Interviewer: What is the target, and where does the binder sit?

Designer: It is a bacterial protein of the glyoxalase/bleomycin resistance protein/dioxygenase family. The binder, an antibody Fv, covers a helix, neighboring strands and a loop. Every structure and binding outcome here comes from computer models of the pair, not from measurement.

Interviewer: The target sequence is: MKIEHFACQVADADAVASWYSQHLGFTVKRSGEAGYPMHFLLDQSGEVMIEFYTNPSIETPVYSAMNPLVFHIAFVCDDPETTTTRLCAAGAALVSGPDETAAGDKLAMLRDPWGLAIQLCQRATPML

The starting design is: VH: QVQLQESGPGLVKPSETLSLTCTVSGFSVKMYALHWVRQAPGKGLEWLGVIFTDVRTYYNTPFTSRLTISVDTSKNQFSLKLSSVTAADTAVYYCARRDLDYFDHWGQGTLVTVSS VL: EIVLTQSPDFQSVTPKEKVTITCRASQSVLSNLHWYQQKPDQSPKLLIKHSTTLESGIPSRFSGSGSGTDFTLTINSLEAEDAATYYCQQAFELPWTFGQGTKLEIK

Numbering runs sequentially along each chain, with HC and LC marking the binder's heavy and light chains. Does glycine in place of HC Val55, with alanine in place of LC Ser51, compromise recognition?

Designer: No, predicted recognition improves, and both mutations carry forward. Val55 only grazes target Ser45, and neither Ser51 nor the new residues hold a steady contact. HC Phe52 even loses its packing on target Leu42. The contacts don't explain the gain, and neither mutation can be credited alone.

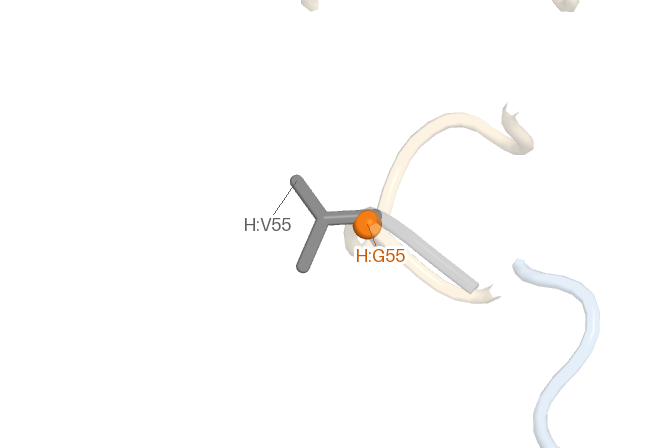
Glycine in place of HC Val55, with old side chains gray, new ones orange and target residues blue, though none is near enough to appear here. The close-ups each come from a single predicted structure, whose polar contacts are dashed; the text counts only contacts that most of the models share.

Interviewer: What happens to binding if we go with tyrosine in place of LC Leu94?

Designer: It is predicted to get much weaker. Leucine rests against target Thr27 while its backbone hydrogen-bonds to that of target Val28. The variant has no reliable modelled pose; perhaps the larger ring crowds that backbone pairing.

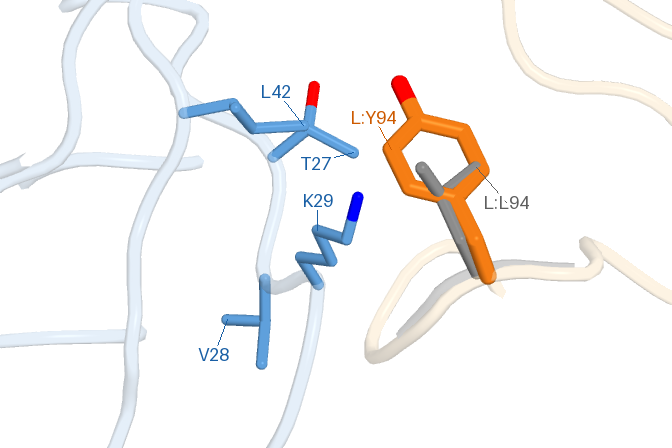
Tyrosine in place of LC Leu94, overlaid on the earlier pose beside target Thr27, Val28, Lys29 and Leu42.

Interviewer: Pick the word for binding with glutamine in place of LC Phe92: stronger or weaker?

Designer: Weaker, by a large predicted margin. Phenylalanine lies against target His39, and the variant cannot be placed with confidence. A flexible, polar amide probably substitutes poorly for contact between two rings.

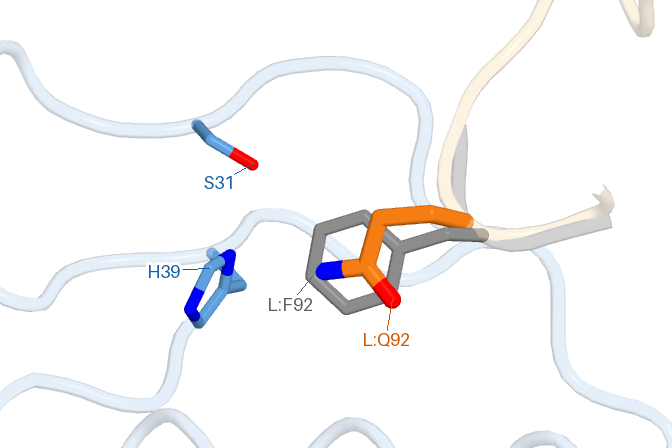
Glutamine in place of LC Phe92, overlaid on the earlier pose beside target Ser31 and His39.

Interviewer: Is serine in place of HC Arg56 an upgrade over the best design so far?

Designer: No, it's a major predicted downgrade. Although near the like charge of target Lys2, arginine lies along target Gly46 and Glu47 and forms a salt bridge with the latter. Serine leaves the pose uncertain, possibly because it is too short to cover that loop.

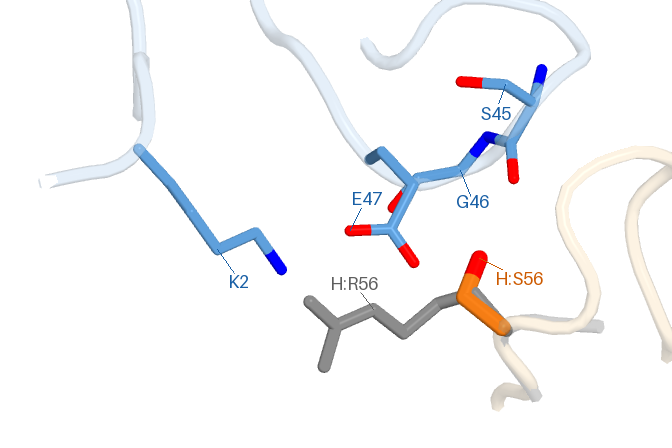
Serine in place of HC Arg56, overlaid on the earlier pose beside target Lys2, Ser45, Gly46 and Glu47.

Interviewer: Does alanine in place of HC Leu100 compromise recognition?

Designer: Yes, severely, in the prediction. Leucine nestles against target Gln22, His23, Leu24 and Gly25, where the helix ends. No dependable pose emerges with alanine, whose methyl group probably cannot fill that space.

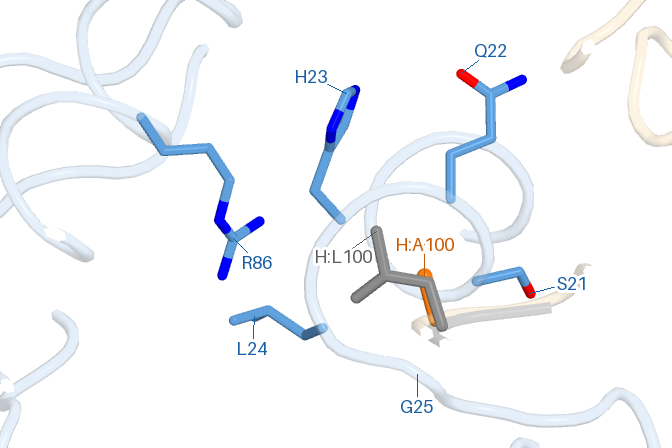
Alanine in place of HC Leu100, with target Ser21 through Gly25 and Arg86.

Interviewer: What happens with glycine in place of HC Asp54?

Designer: Predicted binding improves, so glycine is kept. Aspartate presses against target Ser45 and Glu47, whereas glycine makes a backbone-to-backbone hydrogen bond with Ser45. Removing a negative charge beside Glu47 may help, as may a more flexible turn. HC Phe52 also gains contact with target Thr27. HC Arg56 loses its salt bridge, suggesting that this bridge is dispensable.

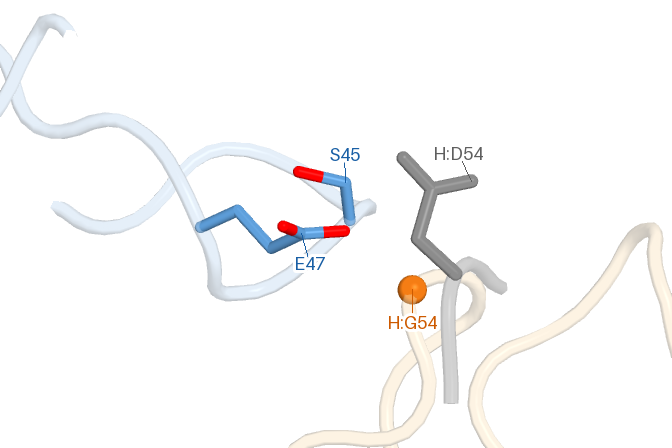
Glycine in place of HC Asp54, with target Ser45 and Glu47.

Interviewer: Stronger or weaker with asparagine in place of LC Leu94?

Designer: Much weaker, as modelled. Leucine's packing and backbone bond give way to glancing contact with target Thr27 and Val28. LC Phe92 picks up Val28 and LC Asn32 bonds to target Ser21, but HC Phe52, Thr53 and Arg98 each lose a contact. Leucine's nonpolar shape may help seat the wider interface.

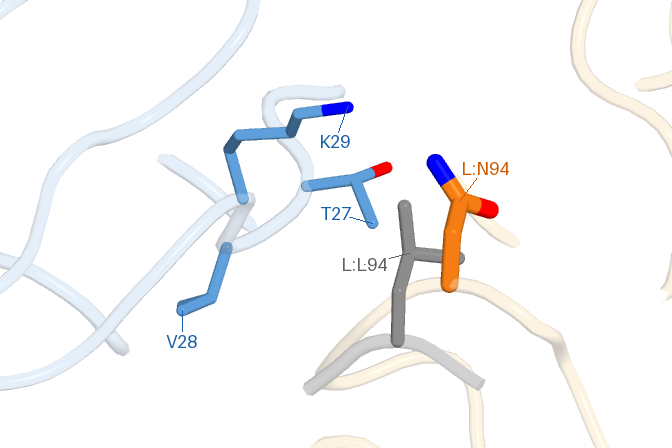
Asparagine in place of LC Leu94, with target Thr27, Val28 and Lys29.

Interviewer: Is isoleucine in place of HC Thr53, with glycine in place of HC Arg98, an upgrade?

Designer: No, it's a steep predicted downgrade, with no trustworthy pose. Threonine packs against target Gln44 and hydrogen-bonds to its backbone. Arginine bonds to target Thr27 and the backbone of Gly25 and Phe26. Neither replacement offers side-chain hydrogen bonds, a plausible cause, but this step cannot divide the blame.

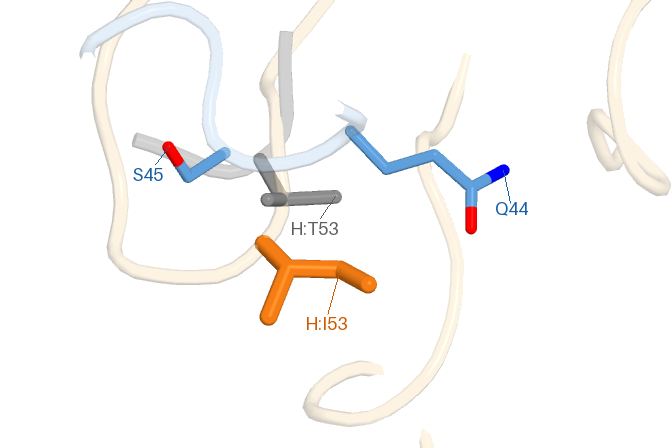
Isoleucine in place of HC Thr53, with target Gln44 and Ser45.

Interviewer: Does glutamine in place of HC Phe52, with tyrosine in place of HC Gly54, compromise recognition?

Designer: Yes, computed recognition suffers badly, and the pose is unresolved. Phenylalanine spans target Thr27, Leu42 and Gln44 through Gly46, while glycine pairs with the Ser45 backbone. Losing the broad ring contact, crowding the turn, or both could be responsible.

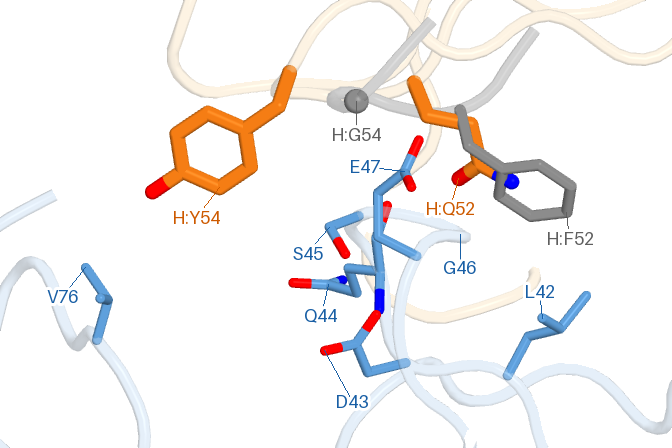
Glutamine in place of HC Phe52 and tyrosine in place of HC Gly54, with target Leu42 through Glu47.

Interviewer: What happens if we go with serine in place of HC Met31?

Designer: Nothing really; predicted binding is roughly unchanged, and methionine stays. It only brushes target Gln44 and Asp78, and serine still brushes Gln44, so there seems little to lose.

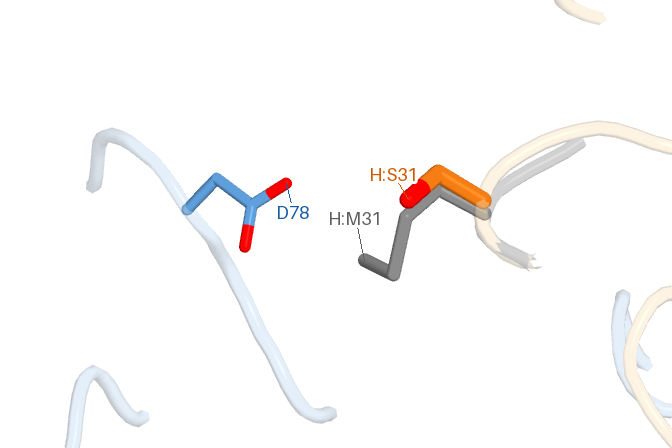
Serine in place of HC Met31, with target Asp78.

Interviewer: Stronger or weaker with aspartate in place of HC Met31 and asparagine in place of HC Gly54?

Designer: Weaker, in the prediction. Aspartate skims target Gln44, as methionine does. Asparagine keeps the backbone bond to target Ser45 and adds packing and hydrogen bonds with Ser45 and Glu47, so the contacts don't explain the decline. The turn may prefer glycine, or target Asp78 may repel the new aspartate.

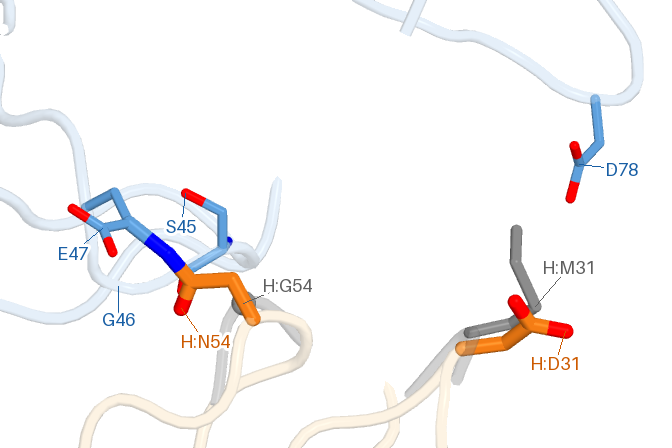
Asparagine in place of HC Gly54 and aspartate in place of HC Met31, with target Ser45, Gly46, Glu47 and Asp78.

Interviewer: Is aspartate in place of HC Tyr58 an upgrade over the best design so far?

Designer: Yes, it's a predicted upgrade, and it carries forward. Tyrosine has no lasting contact, whereas aspartate forms a salt bridge with target Lys29. That charge pairing probably accounts for the gain.

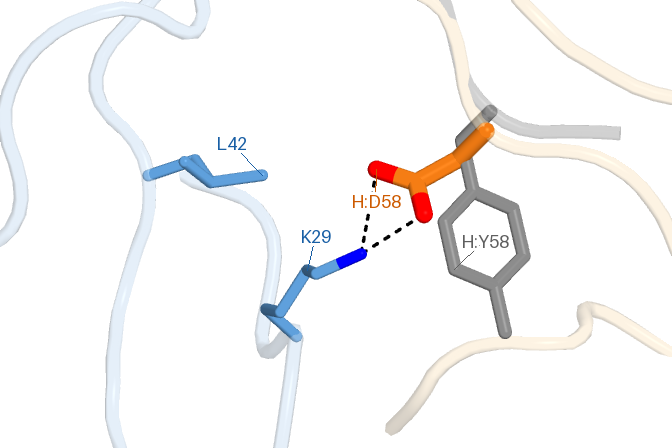
Aspartate in place of HC Tyr58, with target Lys29 and Leu42.

Interviewer: Does histidine in place of HC Gly54, with isoleucine in place of HC Arg98, compromise recognition?

Designer: Yes, modelled recognition is compromised. Histidine leans on target Ser45 and Glu47 but lacks glycine's backbone bond. Isoleucine loses arginine's bonds to target Gly25, Phe26 and Thr27. A backbone bond from HC Met31 to target Gln44, present in the best design so far, also disappears. Either mutation could be costly.

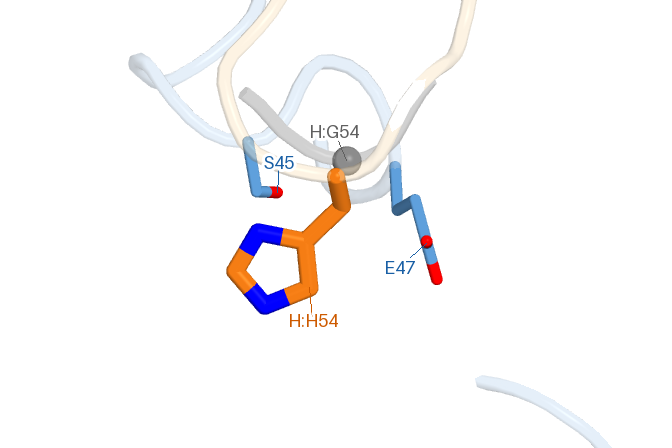
Histidine in place of HC Gly54, with target Ser45 and Glu47.

Interviewer: What happens with leucine in place of HC Phe52 and glutamate in place of LC Asn32?

Designer: Binding is expected to weaken. Leucine still covers target Gln44 through Gly46 but misses Thr27 and Leu42. Glutamate preserves asparagine's bonds to target Ser18 and Gln22 and also touches Ser21. Elsewhere, LC Ser31 and Phe92 gain contacts while HC Met31, Arg98 and Leu100 lose some. Leucine's shorter reach may matter, though its effect isn't isolated.

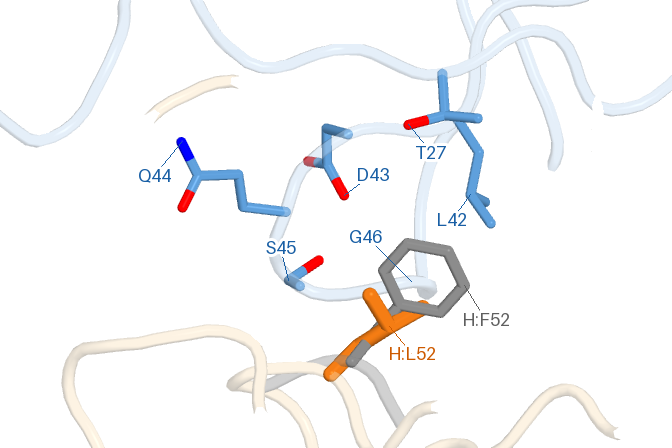
Leucine in place of HC Phe52, with target Thr27 and Leu42 through Gly46.

Interviewer: Stronger or weaker with arginine in place of HC Tyr32 and tyrosine in place of HC Phe52?

Designer: Neither; predicted binding is about equal, and the pair isn't adopted. Arginine gives up a faint contact with target Gln44, and HC Met31 loses its bond there. The new tyrosine retains phenylalanine's packing except on target Thr27, suggesting that another aromatic ring can serve.

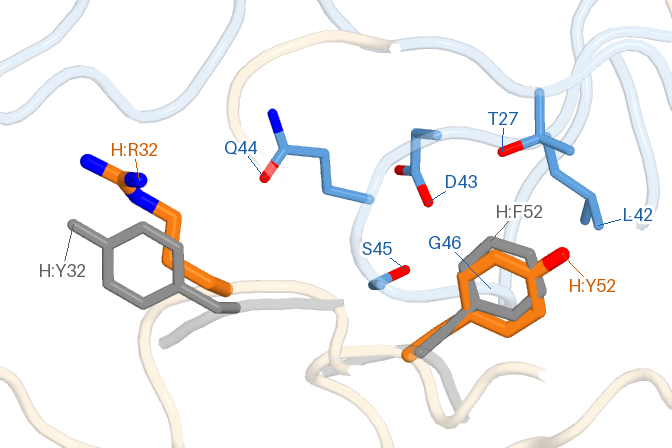
Tyrosine in place of HC Phe52 and arginine in place of HC Tyr32, with target Thr27 and Leu42 through Gly46.

Interviewer: With HC Asp58 now present, is asparagine in place of LC Leu94 an upgrade?

Designer: No, it's a predicted downgrade. Leucine's packing on target Thr27 and backbone bond with Val28 again dwindle to a light touch, and LC Glu93 loses its hydrogen bond to target Ser31. Similar size apparently isn't enough when the side chain is polar.

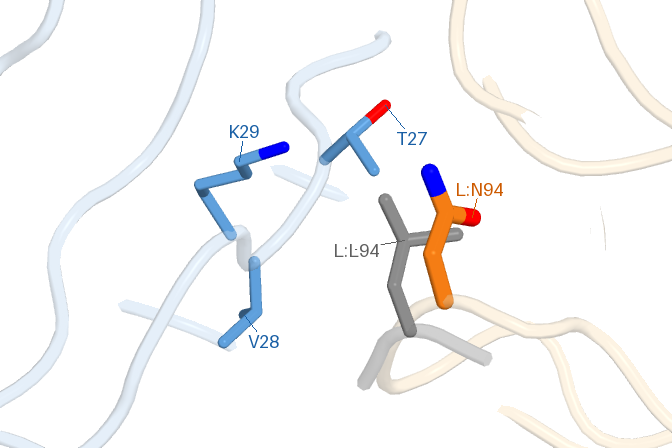
Asparagine in place of LC Leu94, with target Thr27, Val28 and Lys29.

Interviewer: Does glutamate in place of HC Arg98, with aspartate in place of LC Asn32, compromise recognition?

Designer: Yes, predicted recognition falls sharply. Glutamate cannot donate arginine's hydrogen bonds and hardly reaches target Gly25 and Thr27. Aspartate keeps a bond to target Gln22 but loses the Ser18 bond and the packing on both. LC Trp96 gains contact with target Thr27, while HC Met31 loses its bond to target Gln44. Both mutations may contribute.

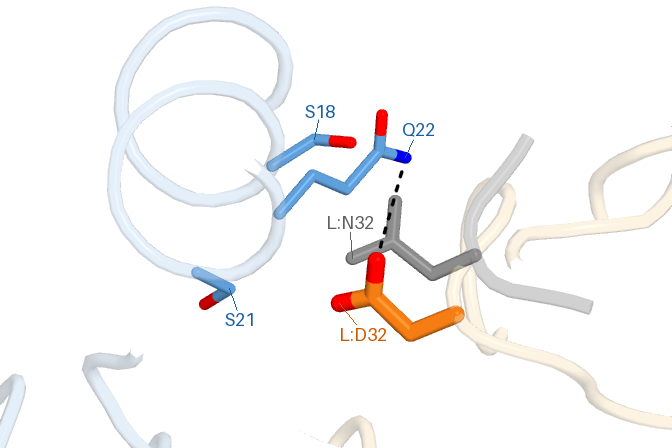
Aspartate in place of LC Asn32, with target Ser18, Ser21 and Gln22.

Interviewer: Which design ranks best overall?

Designer: The one with glycine in place of both HC Asp54 and HC Val55, aspartate in place of HC Tyr58, and alanine in place of LC Ser51. It is predicted to bind far better than the start, with a confidently modelled interface.

Its sequence is: VH: QVQLQESGPGLVKPSETLSLTCTVSGFSVKMYALHWVRQAPGKGLEWLGVIFTGGRTDYNTPFTSRLTISVDTSKNQFSLKLSSVTAADTAVYYCARRDLDYFDHWGQGTLVTVSS VL: EIVLTQSPDFQSVTPKEKVTITCRASQSVLSNLHWYQQKPDQSPKLLIKHATTLESGIPSRFSGSGSGTDFTLTINSLEAEDAATYYCQQAFELPWTFGQGTKLEIK

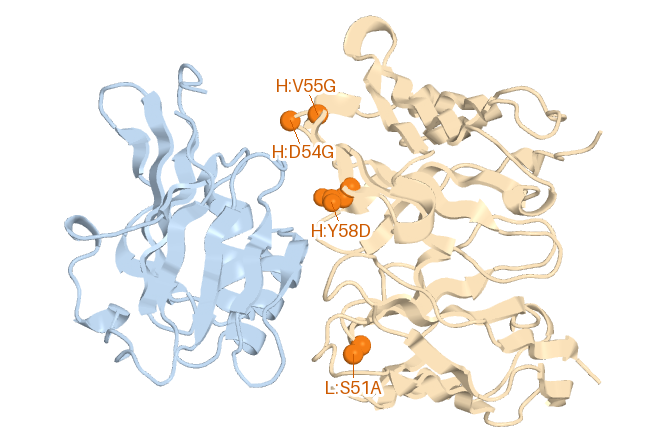
The whole final complex, with the target pale blue, the binder pale orange and side chains that differ from the start as orange spheres.

Interviewer: What does this target want from a binder?

Designer: The predictions favor well-fitted nonpolar side chains: HC Leu100 at the end of the target helix, LC Phe92 against target His39, and LC Leu94 against target Thr27, with its backbone paired to Val28. They also favor a negative charge at HC 58, facing target Lys29. Along the target loop from Gln44 to Glu47, they prefer glycine at HC 54 and the long arginine at HC 56.

Paired mutations suggest, less firmly, an aromatic ring at HC 52 and hydrogen-bond donors at HC Thr53, HC Arg98 and LC Asn32.

The predictions argue against shortening HC Leu100 or Arg56, putting amides at LC 92 or 94, enlarging LC 94 to tyrosine, or leaving aspartate at HC 54 beside target Glu47. Extra contacts alone do not guarantee better predicted binding.